Mutating a nanobody against a Liquorilactobacillus DUF4828 protein

The target is a DUF4828 domain-containing protein from Liquorilactobacillus, possibly just one domain of it.

Target sequence: MNISNRYIGKWNFKDDINGRVHILQITKTLNILIDNRELPGKIVHLDEKELLFLDTYGYHLRVDVSEDRPISLFDEADNQVYPVTRCENLGKTEVTKGK

Starting nanobody, numbered sequentially along the chain: EVQLVESGGGLVQPGGSLRLSCAASGRISSNGTMGWYRQAPGKGRELVAGIILIVGNTGYADSVKGRFTISRDNAKNTLYLQMNSLRPEDTAVYYCAFRRAVNISGNEESYDYWGQGTLVTVSS

Predicted complex (target, then binder):
Amino acid sequence: MNISNRYIGKWNFKDDINGRVHILQITKTLNILIDNRELPGKIVHLDEKELLFLDTYGYHLRVDVSEDRPISLFDEADNQVYPVTRCENLGKTEVTKGK
Amino acid sequence: EVQLVESGGGLVQPGGSLRLSCAASGRISSNGTMGWYRQAPGKGRELVAGIILIVGNTGYADSVKGRFTISRDNAKNTLYLQMNSLRPEDTAVYYCAFRRAVNISGNEESYDYWGQGTLVTVSS
Repeated sequence: MNISNRYIGKWNFKDDINGRVHILQITKTLNILIDNRELPGKIVHLDEKELLFLDTYGYHLRVDVSEDRPISLFDEADNQVYPVTRCENLGKTEVTKGK
Repeated sequence: EVQLVESGGGLVQPGGSLRLSCAASGRISSNGTMGWYRQAPGKGRELVAGIILIVGNTGYADSVKGRFTISRDNAKNTLYLQMNSLRPEDTAVYYCAFRRAVNISGNEESYDYWGQGTLVTVSS
């Protein structure tokens, strides 16, 4: 199993200000999107325990792994650690999608 | 210290095939990506295909998906681009590039090493 597979997918996290849910997506090309917007930058480190991203403004994002799954996102620009959980059941019936 | 040398370019008719090679000298870090870029006359460089070295994941520009295949010979330190069903709009100088980052990017400014290029001309 390729070590990037644990990172690829979509994860929810909540901001502390509004409790709003955001979506972290990591693609098979290991690019990062937040709320469907791709972040310009570089993955500067990748192993089985962390993915470290450096954005073009010089701030880091770090995805930390426990038991082969992402558990948290550290956002250096906010100086905050957000718990993450895998997005469930995309495309389930009866889900009303708001804007 | 990495030097990249492309080969395999040439003149080919539409519908034909070519295989490009990129020989890398020096130590290639597994914490990087390699890719093929192309530059048509009067245009900027564009990403054609990339591969993340430590994990083997690949990505392709939409314009070449299904026609081009990037691959790597792990034993020979060599990157390949198999180009099938070639079209006149594929005419370009093709460059091999290396980036010290583990995500595939279309931003040419983020690449650390470039080859000198090999010309592919697709014309009847």

All structures and binding effects described here come from predictions, not from experiments.

Trial 1. What happens when the starting nanobody, the first baseline, receives Val55Leu/Arg99Glu in CDR2 and CDR3? Result: The pair is predicted to be very harmful. Val55 normally rests against target Asn2, Ile3 and Ser4, with a backbone hydrogen bond to Asn2, while Arg99 bonds to the backbone of target Gly41. The variant cannot be placed reliably, and either the longer leucine or the charge reversal could be responsible.

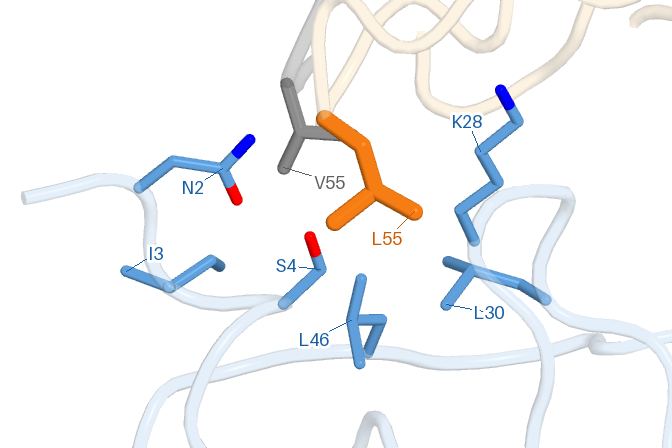
Val55Leu laid onto the baseline pose near target Asn2, Ile3 and Ser4, with the old side chain gray, the new one orange and target residues blue. Here and below, any dashes link polar atoms that lie close in one sampled model; the description keeps to bonds found in a majority of the models.

Trial 2. How does Ile104His in CDR3 fare? Result: It is predicted to destabilize the complex severely. Ile104 lies against target Thr29, pairs with its backbone, and also bonds through its main chain to target Asn31. Histidine leaves the binding mode uncertain, perhaps because a flat ring fits here less well than a branched aliphatic group.

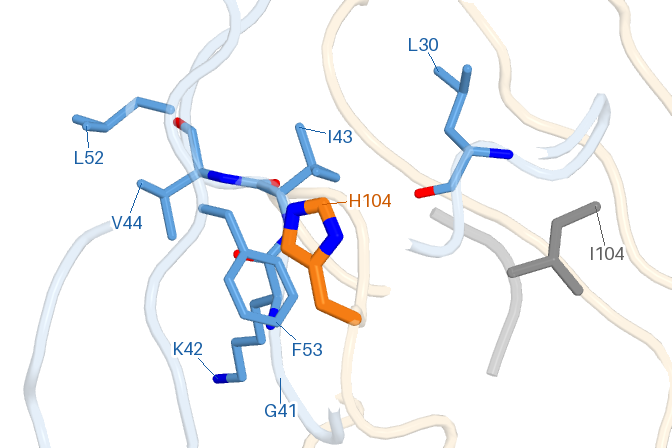
Ile104His laid onto the baseline pose, with target Leu30, Lys42 and Ile43.

Trial 3. What comes of Asn57Glu/Ser110Asp, which adds an acid to both CDR2 and CDR3? Result: The prediction is strongly harmful, with no dependable placement. Asn57 hydrogen-bonds to target Asn2, Ser4 and the Lys28 backbone, whereas Ser110 only grazes target Lys42. Glutamate lacks the amide's hydrogen-bond donor, which may matter, but the mutations cannot be judged separately.

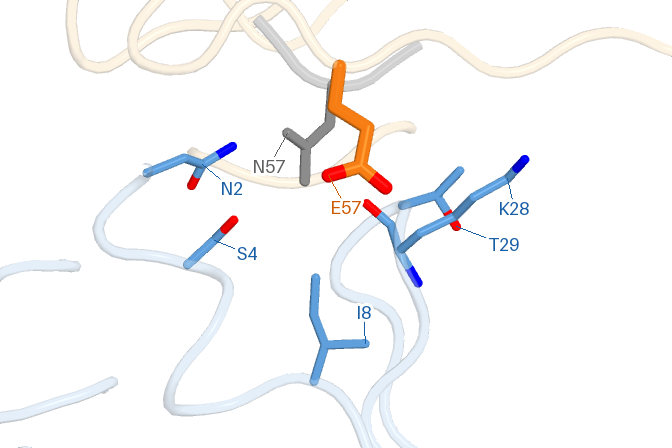
Asn57Glu laid onto the baseline pose, with target Asn2, Ser4 and Lys28.

Trial 4. What does Ser110Tyr in CDR3 do on its own? Result: It is predicted to be very harmful, and the model settles on no clear complex. Serine's faint contact with target Lys42 does not explain so large an effect.

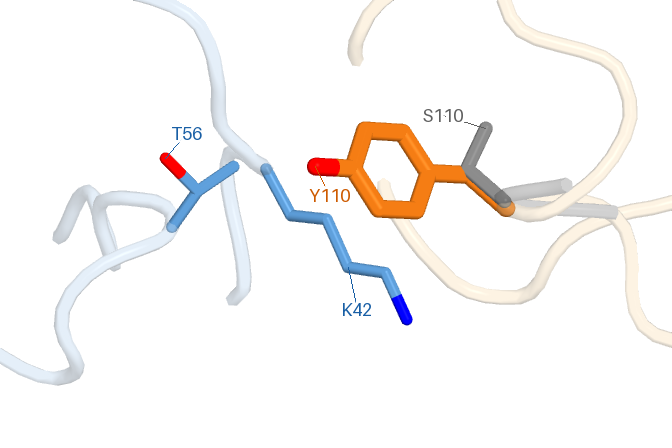
Ser110Tyr laid onto the baseline pose, with target Lys42 and Thr56.

Trial 5. How does the complex respond to Ala101Leu in CDR3? Result: A large destabilization is predicted. The methyl group of Ala101 sits against target Lys42, and with leucine no trustworthy arrangement emerges. There may be room for only a small side chain where the loop approaches this target strand.

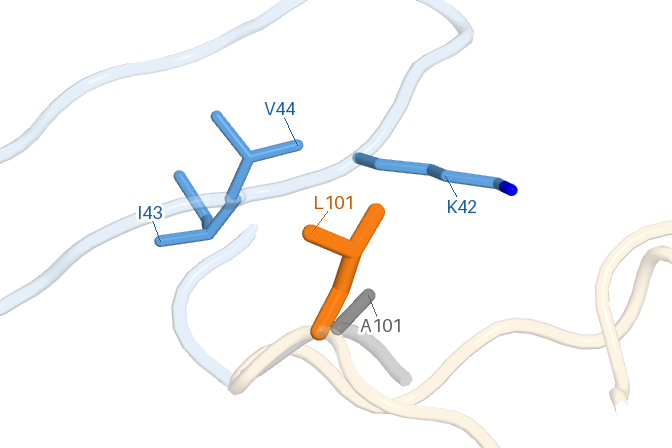
Ala101Leu laid onto the baseline pose, with target Lys42, Ile43 and Val44.

Trial 6. What about Asn57Asp/Asn103Gly, replacing an asparagine in both CDR2 and CDR3? Result: Together they are predicted to be highly harmful, leaving the docking unresolved. Asn103 nestles against target Leu30, Lys42 and Ile43 and hydrogen-bonds to Asn31 and the backbones of Gly41 and Ile43. Glycine removes that side chain, while aspartate removes the amide donor at binder position 57. Either loss might suffice.

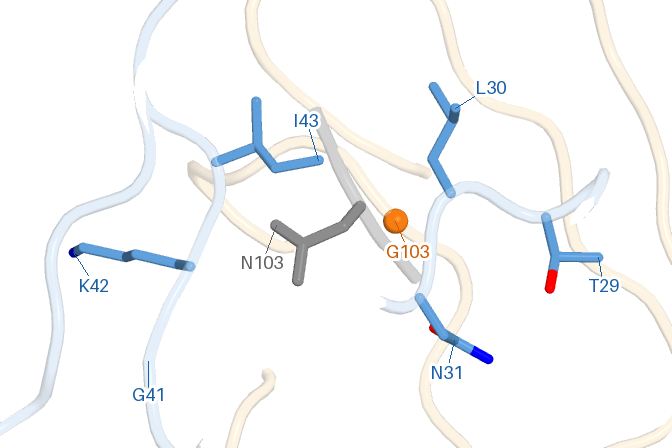
Asn103Gly, with target Leu30, Asn31, Gly41, Lys42 and Ile43.

Trial 7. Where does Asn57Arg/Ala101Val, spanning the same loops, lead? Result: This combination is predicted to destabilize the complex greatly, and no credible placement remains. Arginine is much longer than the asparagine beside target Asn2, Ser4 and Lys28, and valine adds bulk beside target Lys42. Crowding at position 101 would agree with trial 5, though this pair cannot establish it.

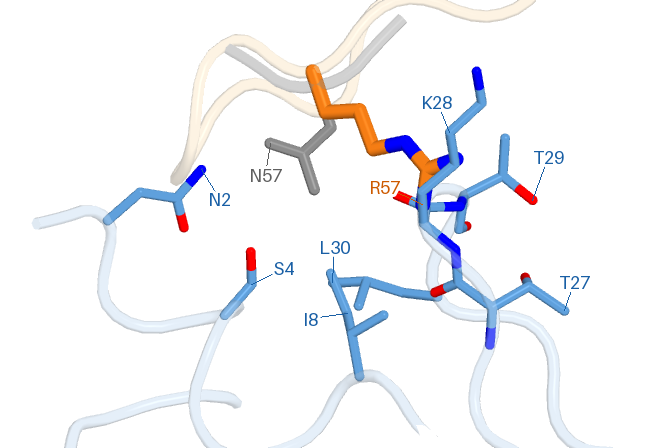
Asn57Arg laid onto the baseline pose, with target Asn2, Ser4 and Lys28.

Trial 8. What is the effect of Arg99Phe in CDR3? Result: The model predicts it to be very harmful and cannot position the nanobody with any certainty. Phenylalanine's ring cannot replace arginine's hydrogen bond to the target Gly41 backbone. A need for a long donor would fit both this and the glutamate in trial 1.

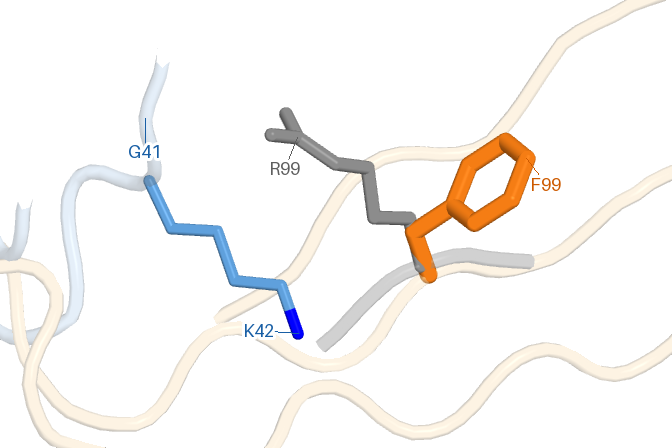
Arg99Phe laid onto the baseline pose, with target Gly41 and Lys42.

Trial 9. How does Asn57Ser in CDR2 compare with the baseline? Result: It is predicted to be severely harmful, again without a reliable complex. Serine is polar but probably too short to link target Asn2, Ser4 and Lys28. This trial isolates position 57 and, with the earlier variants, suggests that both the length and the amide chemistry of asparagine matter.

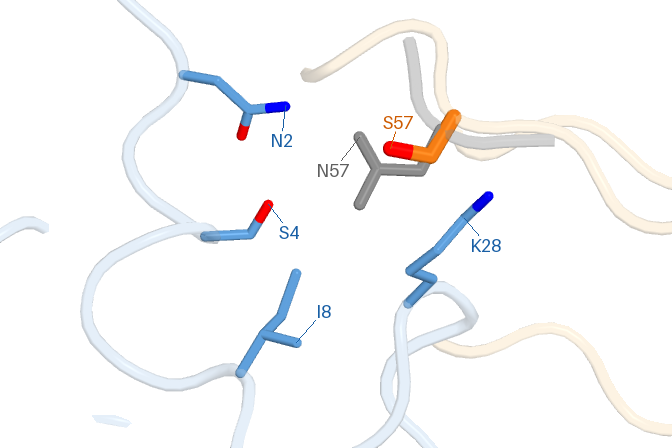
Asn57Ser, with target Asn2, Ser4 and Lys28.

Trial 10. What follows from Asn103Ile in CDR3? Result: Marked destabilization is predicted, and the binding mode becomes unclear. Isoleucine might seem suited to target Leu30 and Ile43, but its side chain cannot hydrogen-bond to target Asn31 or the nearby backbone. Glycine shares that limitation, so the site appears to need polar bonding as well as packing.

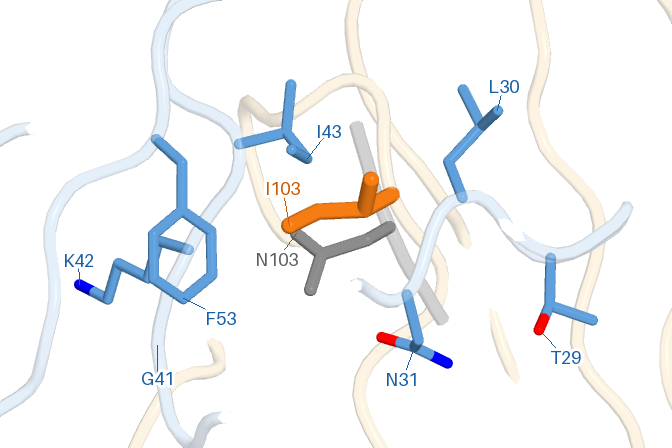
Asn103Ile laid onto the baseline pose, with target Leu30, Asn31, Gly41 and Ile43.

Trial 11. What does Gly59Ser in CDR2 change? Result: It is predicted to be very harmful. Gly59 just brushes target Thr29, whereas Ser59 has no lasting target contact and the nanobody docks differently. Glycine may allow a close approach or a particular backbone shape, but the contacts do not settle this.

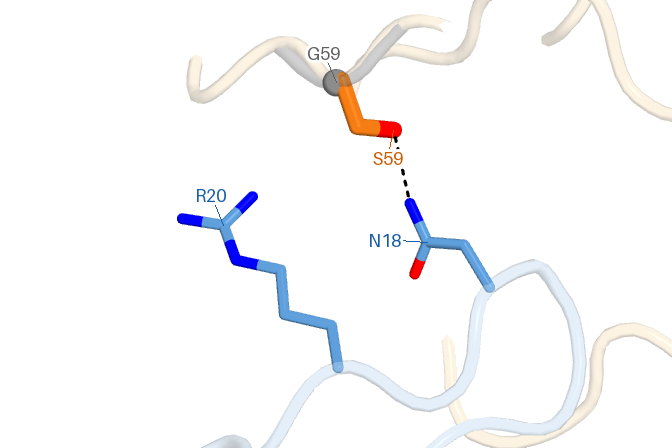
Gly59Ser, with the old binder laid onto the new pose near target Asn18 and Arg20.

Trial 12. What happens with Arg100Asp, a charge reversal in CDR3? Result: It is predicted to be helpful and becomes the baseline. Arg100 has no persistent target contact, while Asp100 comes marginally within reach of target Lys42. A negative charge near that lysine may be more favorable than a positive one, although no salt bridge is evident.

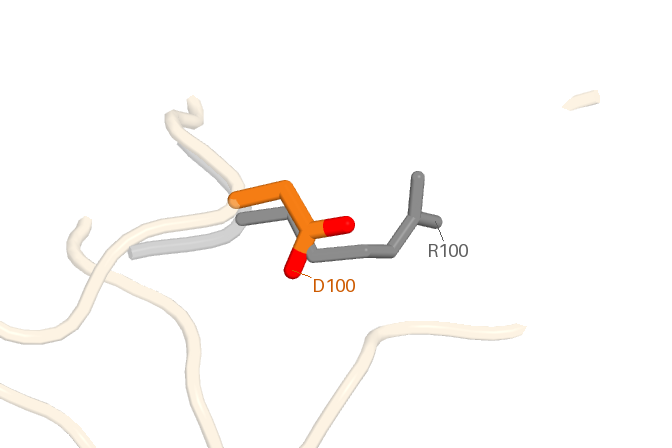
Arg100Asp, with no target residue close enough to be drawn.

Trial 13. How does Thr58Trp/Ile104Tyr, placing aromatics in CDR2 and CDR3, turn out? Result: The pair is predicted to destabilize the complex sharply, with no convincing placement. Thr58 skims target Lys28 and Thr29, and Ile104 also meets Thr29, so both mutations add bulk around the same target loop. Tyrosine's ring recalls the histidine in trial 2, but its own contribution is unknown.

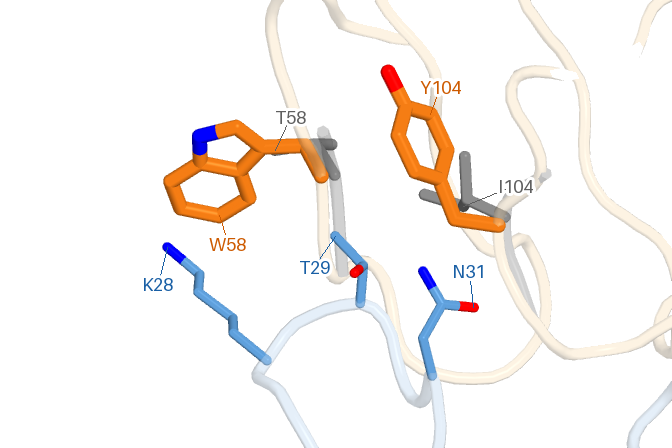
Thr58Trp/Ile104Tyr, with target Lys28, Thr29 and Asn31.

Trial 14. What does Val55Ser do in CDR2? Result: It is predicted to be strongly harmful, and the nanobody's position is left in doubt. Serine could in principle keep the backbone bond to target Asn2, but it offers little nonpolar surface to target Ile3 and Ser4. Valine's compact, branched shape probably matters.

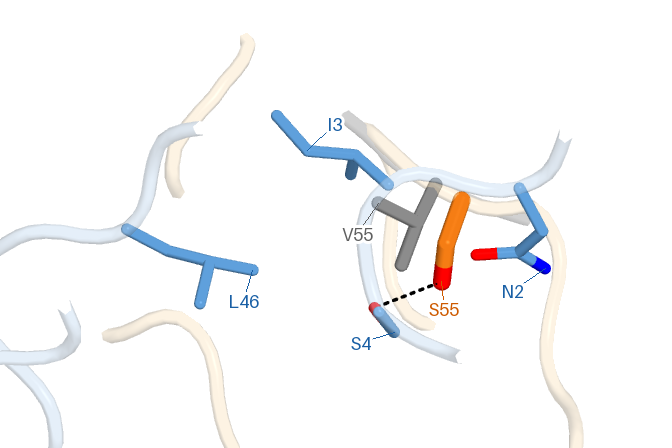
Val55Ser, with target Asn2, Ile3 and Ser4.

Trial 15. What is the outcome of Ile54Leu/Gly106Ala in CDR2 and CDR3? Result: The pair is predicted to stabilize the complex, and both join Asp100 in the baseline. Ile54 makes no consistent contact, but Leu54, branching farther from the backbone, reaches target Leu46. Neither Gly106 nor Ala106 holds a contact with the target. The new hydrophobic packing could explain the gain, as could a stiffer CDR3, and the trial does not distinguish them.

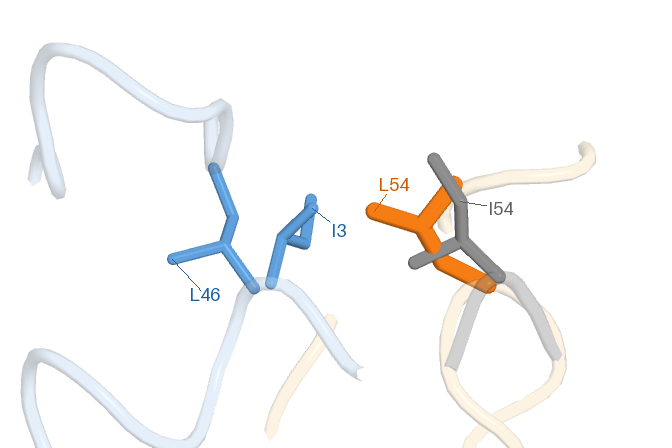
Ile54Leu, with target Ile3 and Leu46.

Trial 16. How does Ile104Trp in CDR3 perform? Result: It is predicted to be very harmful. Trp104 still touches and hydrogen-bonds to target Thr29, but the backbone pairing with Thr29 and the bond to target Asn31 disappear. Binder Asn103 also loses its bond to target Gly41. The bulky ring seems to shift the loop, consistent with the histidine and tyrosine variants.

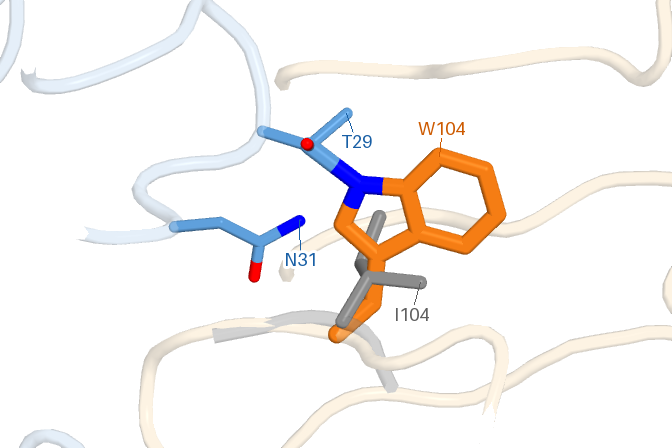
Ile104Trp, with target Thr29 and Asn31.

Trial 17. What comes of Val55Tyr in CDR2? Result: A large destabilizing effect is predicted. Tyr55 keeps the backbone bond to target Asn2, lies against Asn2, Ser4 and Leu46, and hydrogen-bonds to the Leu46 backbone. However, valine's contact with target Ile3 is gone, and binder Leu54 no longer meets Leu46. The added contacts apparently do not make up for the displaced hydrophobic ones.

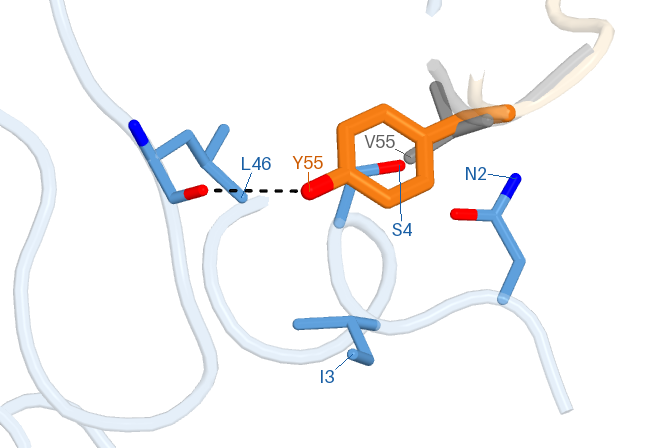
Val55Tyr, with target Asn2, Ile3, Ser4 and Leu46.

Trial 18. What is the effect of Val102Trp in CDR3? Result: It is predicted to be harmful, though less so than the earlier setbacks. Trp102 preserves valine's backbone pairing with target Ile43 and its packing against Ile43 and Leu46, and adds target Val44. Meanwhile binder Leu54 loses target Leu46 and binder Val55 loses target Ser4, suggesting that the ring nudges CDR2 aside.

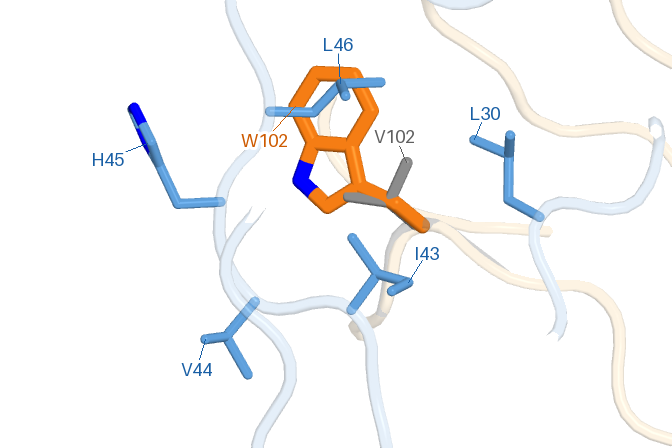
Val102Trp, with target Ile43, Val44 and Leu46.

Trial 19. What is the effect of Val102Ile at the same position? Result: It is predicted to be helpful and is carried forward. Ile102 retains the backbone pairing with target Ile43 and the packing against Ile43 and Leu46, while also reaching target His45. One extra carbon seems to fill available space without the disturbance seen with tryptophan.

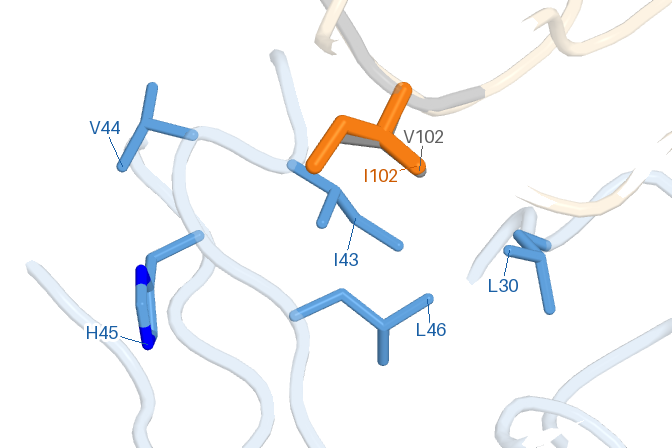
Val102Ile, with target Ile43, His45 and Leu46.

The best design overall carries Ile54Leu/Arg100Asp/Val102Ile/Gly106Ala. It is predicted to bind far better than the starting nanobody, and its interface is modelled with confidence.

Final sequence: EVQLVESGGGLVQPGGSLRLSCAASGRISSNGTMGWYRQAPGKGRELVAGIILLVGNTGYADSVKGRFTISRDNAKNTLYLQMNSLRPEDTAVYYCAFRDAINISANEESYDYWGQGTLVTVSS

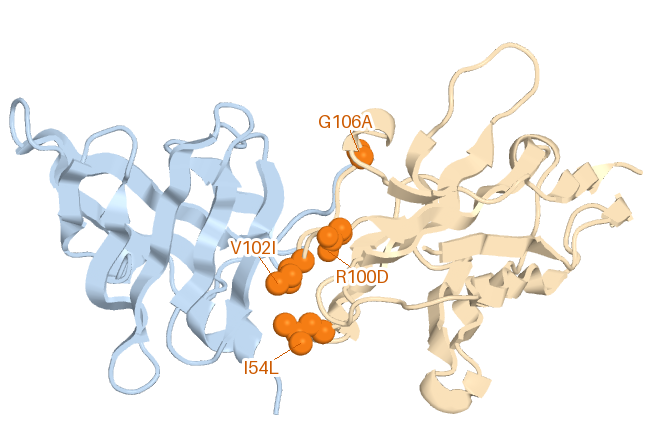
The final complex, with the target pale blue, the binder pale orange and the side chains that differ from the start as orange spheres.

What does this target want from a binder? The predictions favor a CDR3 whose backbone pairs with target Ile43 and Thr29 through positions 102 and 104, with isoleucine at both. Around these they favor polar groups of the proper reach: Asn103 for target Asn31, Gly41 and Ile43, Arg99 for the Gly41 backbone, and Asn57 in CDR2 for target Asn2, Ser4 and Lys28.

Elsewhere the modelled interface relies on modest aliphatic side chains: binder Ile52 against target Thr29 and Leu30, Leu54 against Leu46, Val55 against Ile3 and Ser4, and Ala101 against Lys42. Aspartate is preferred to arginine at position 100, and Leu54 is supported only together with Ala106.

The predictions argue against aromatic rings at binder positions 55, 99, 102, 104 and 110, against enlarging Gly59 or Ala101, against serine at 55, and against replacing Asn57 or Asn103. They favor small adjustments that add contact while leaving the neighboring interactions intact.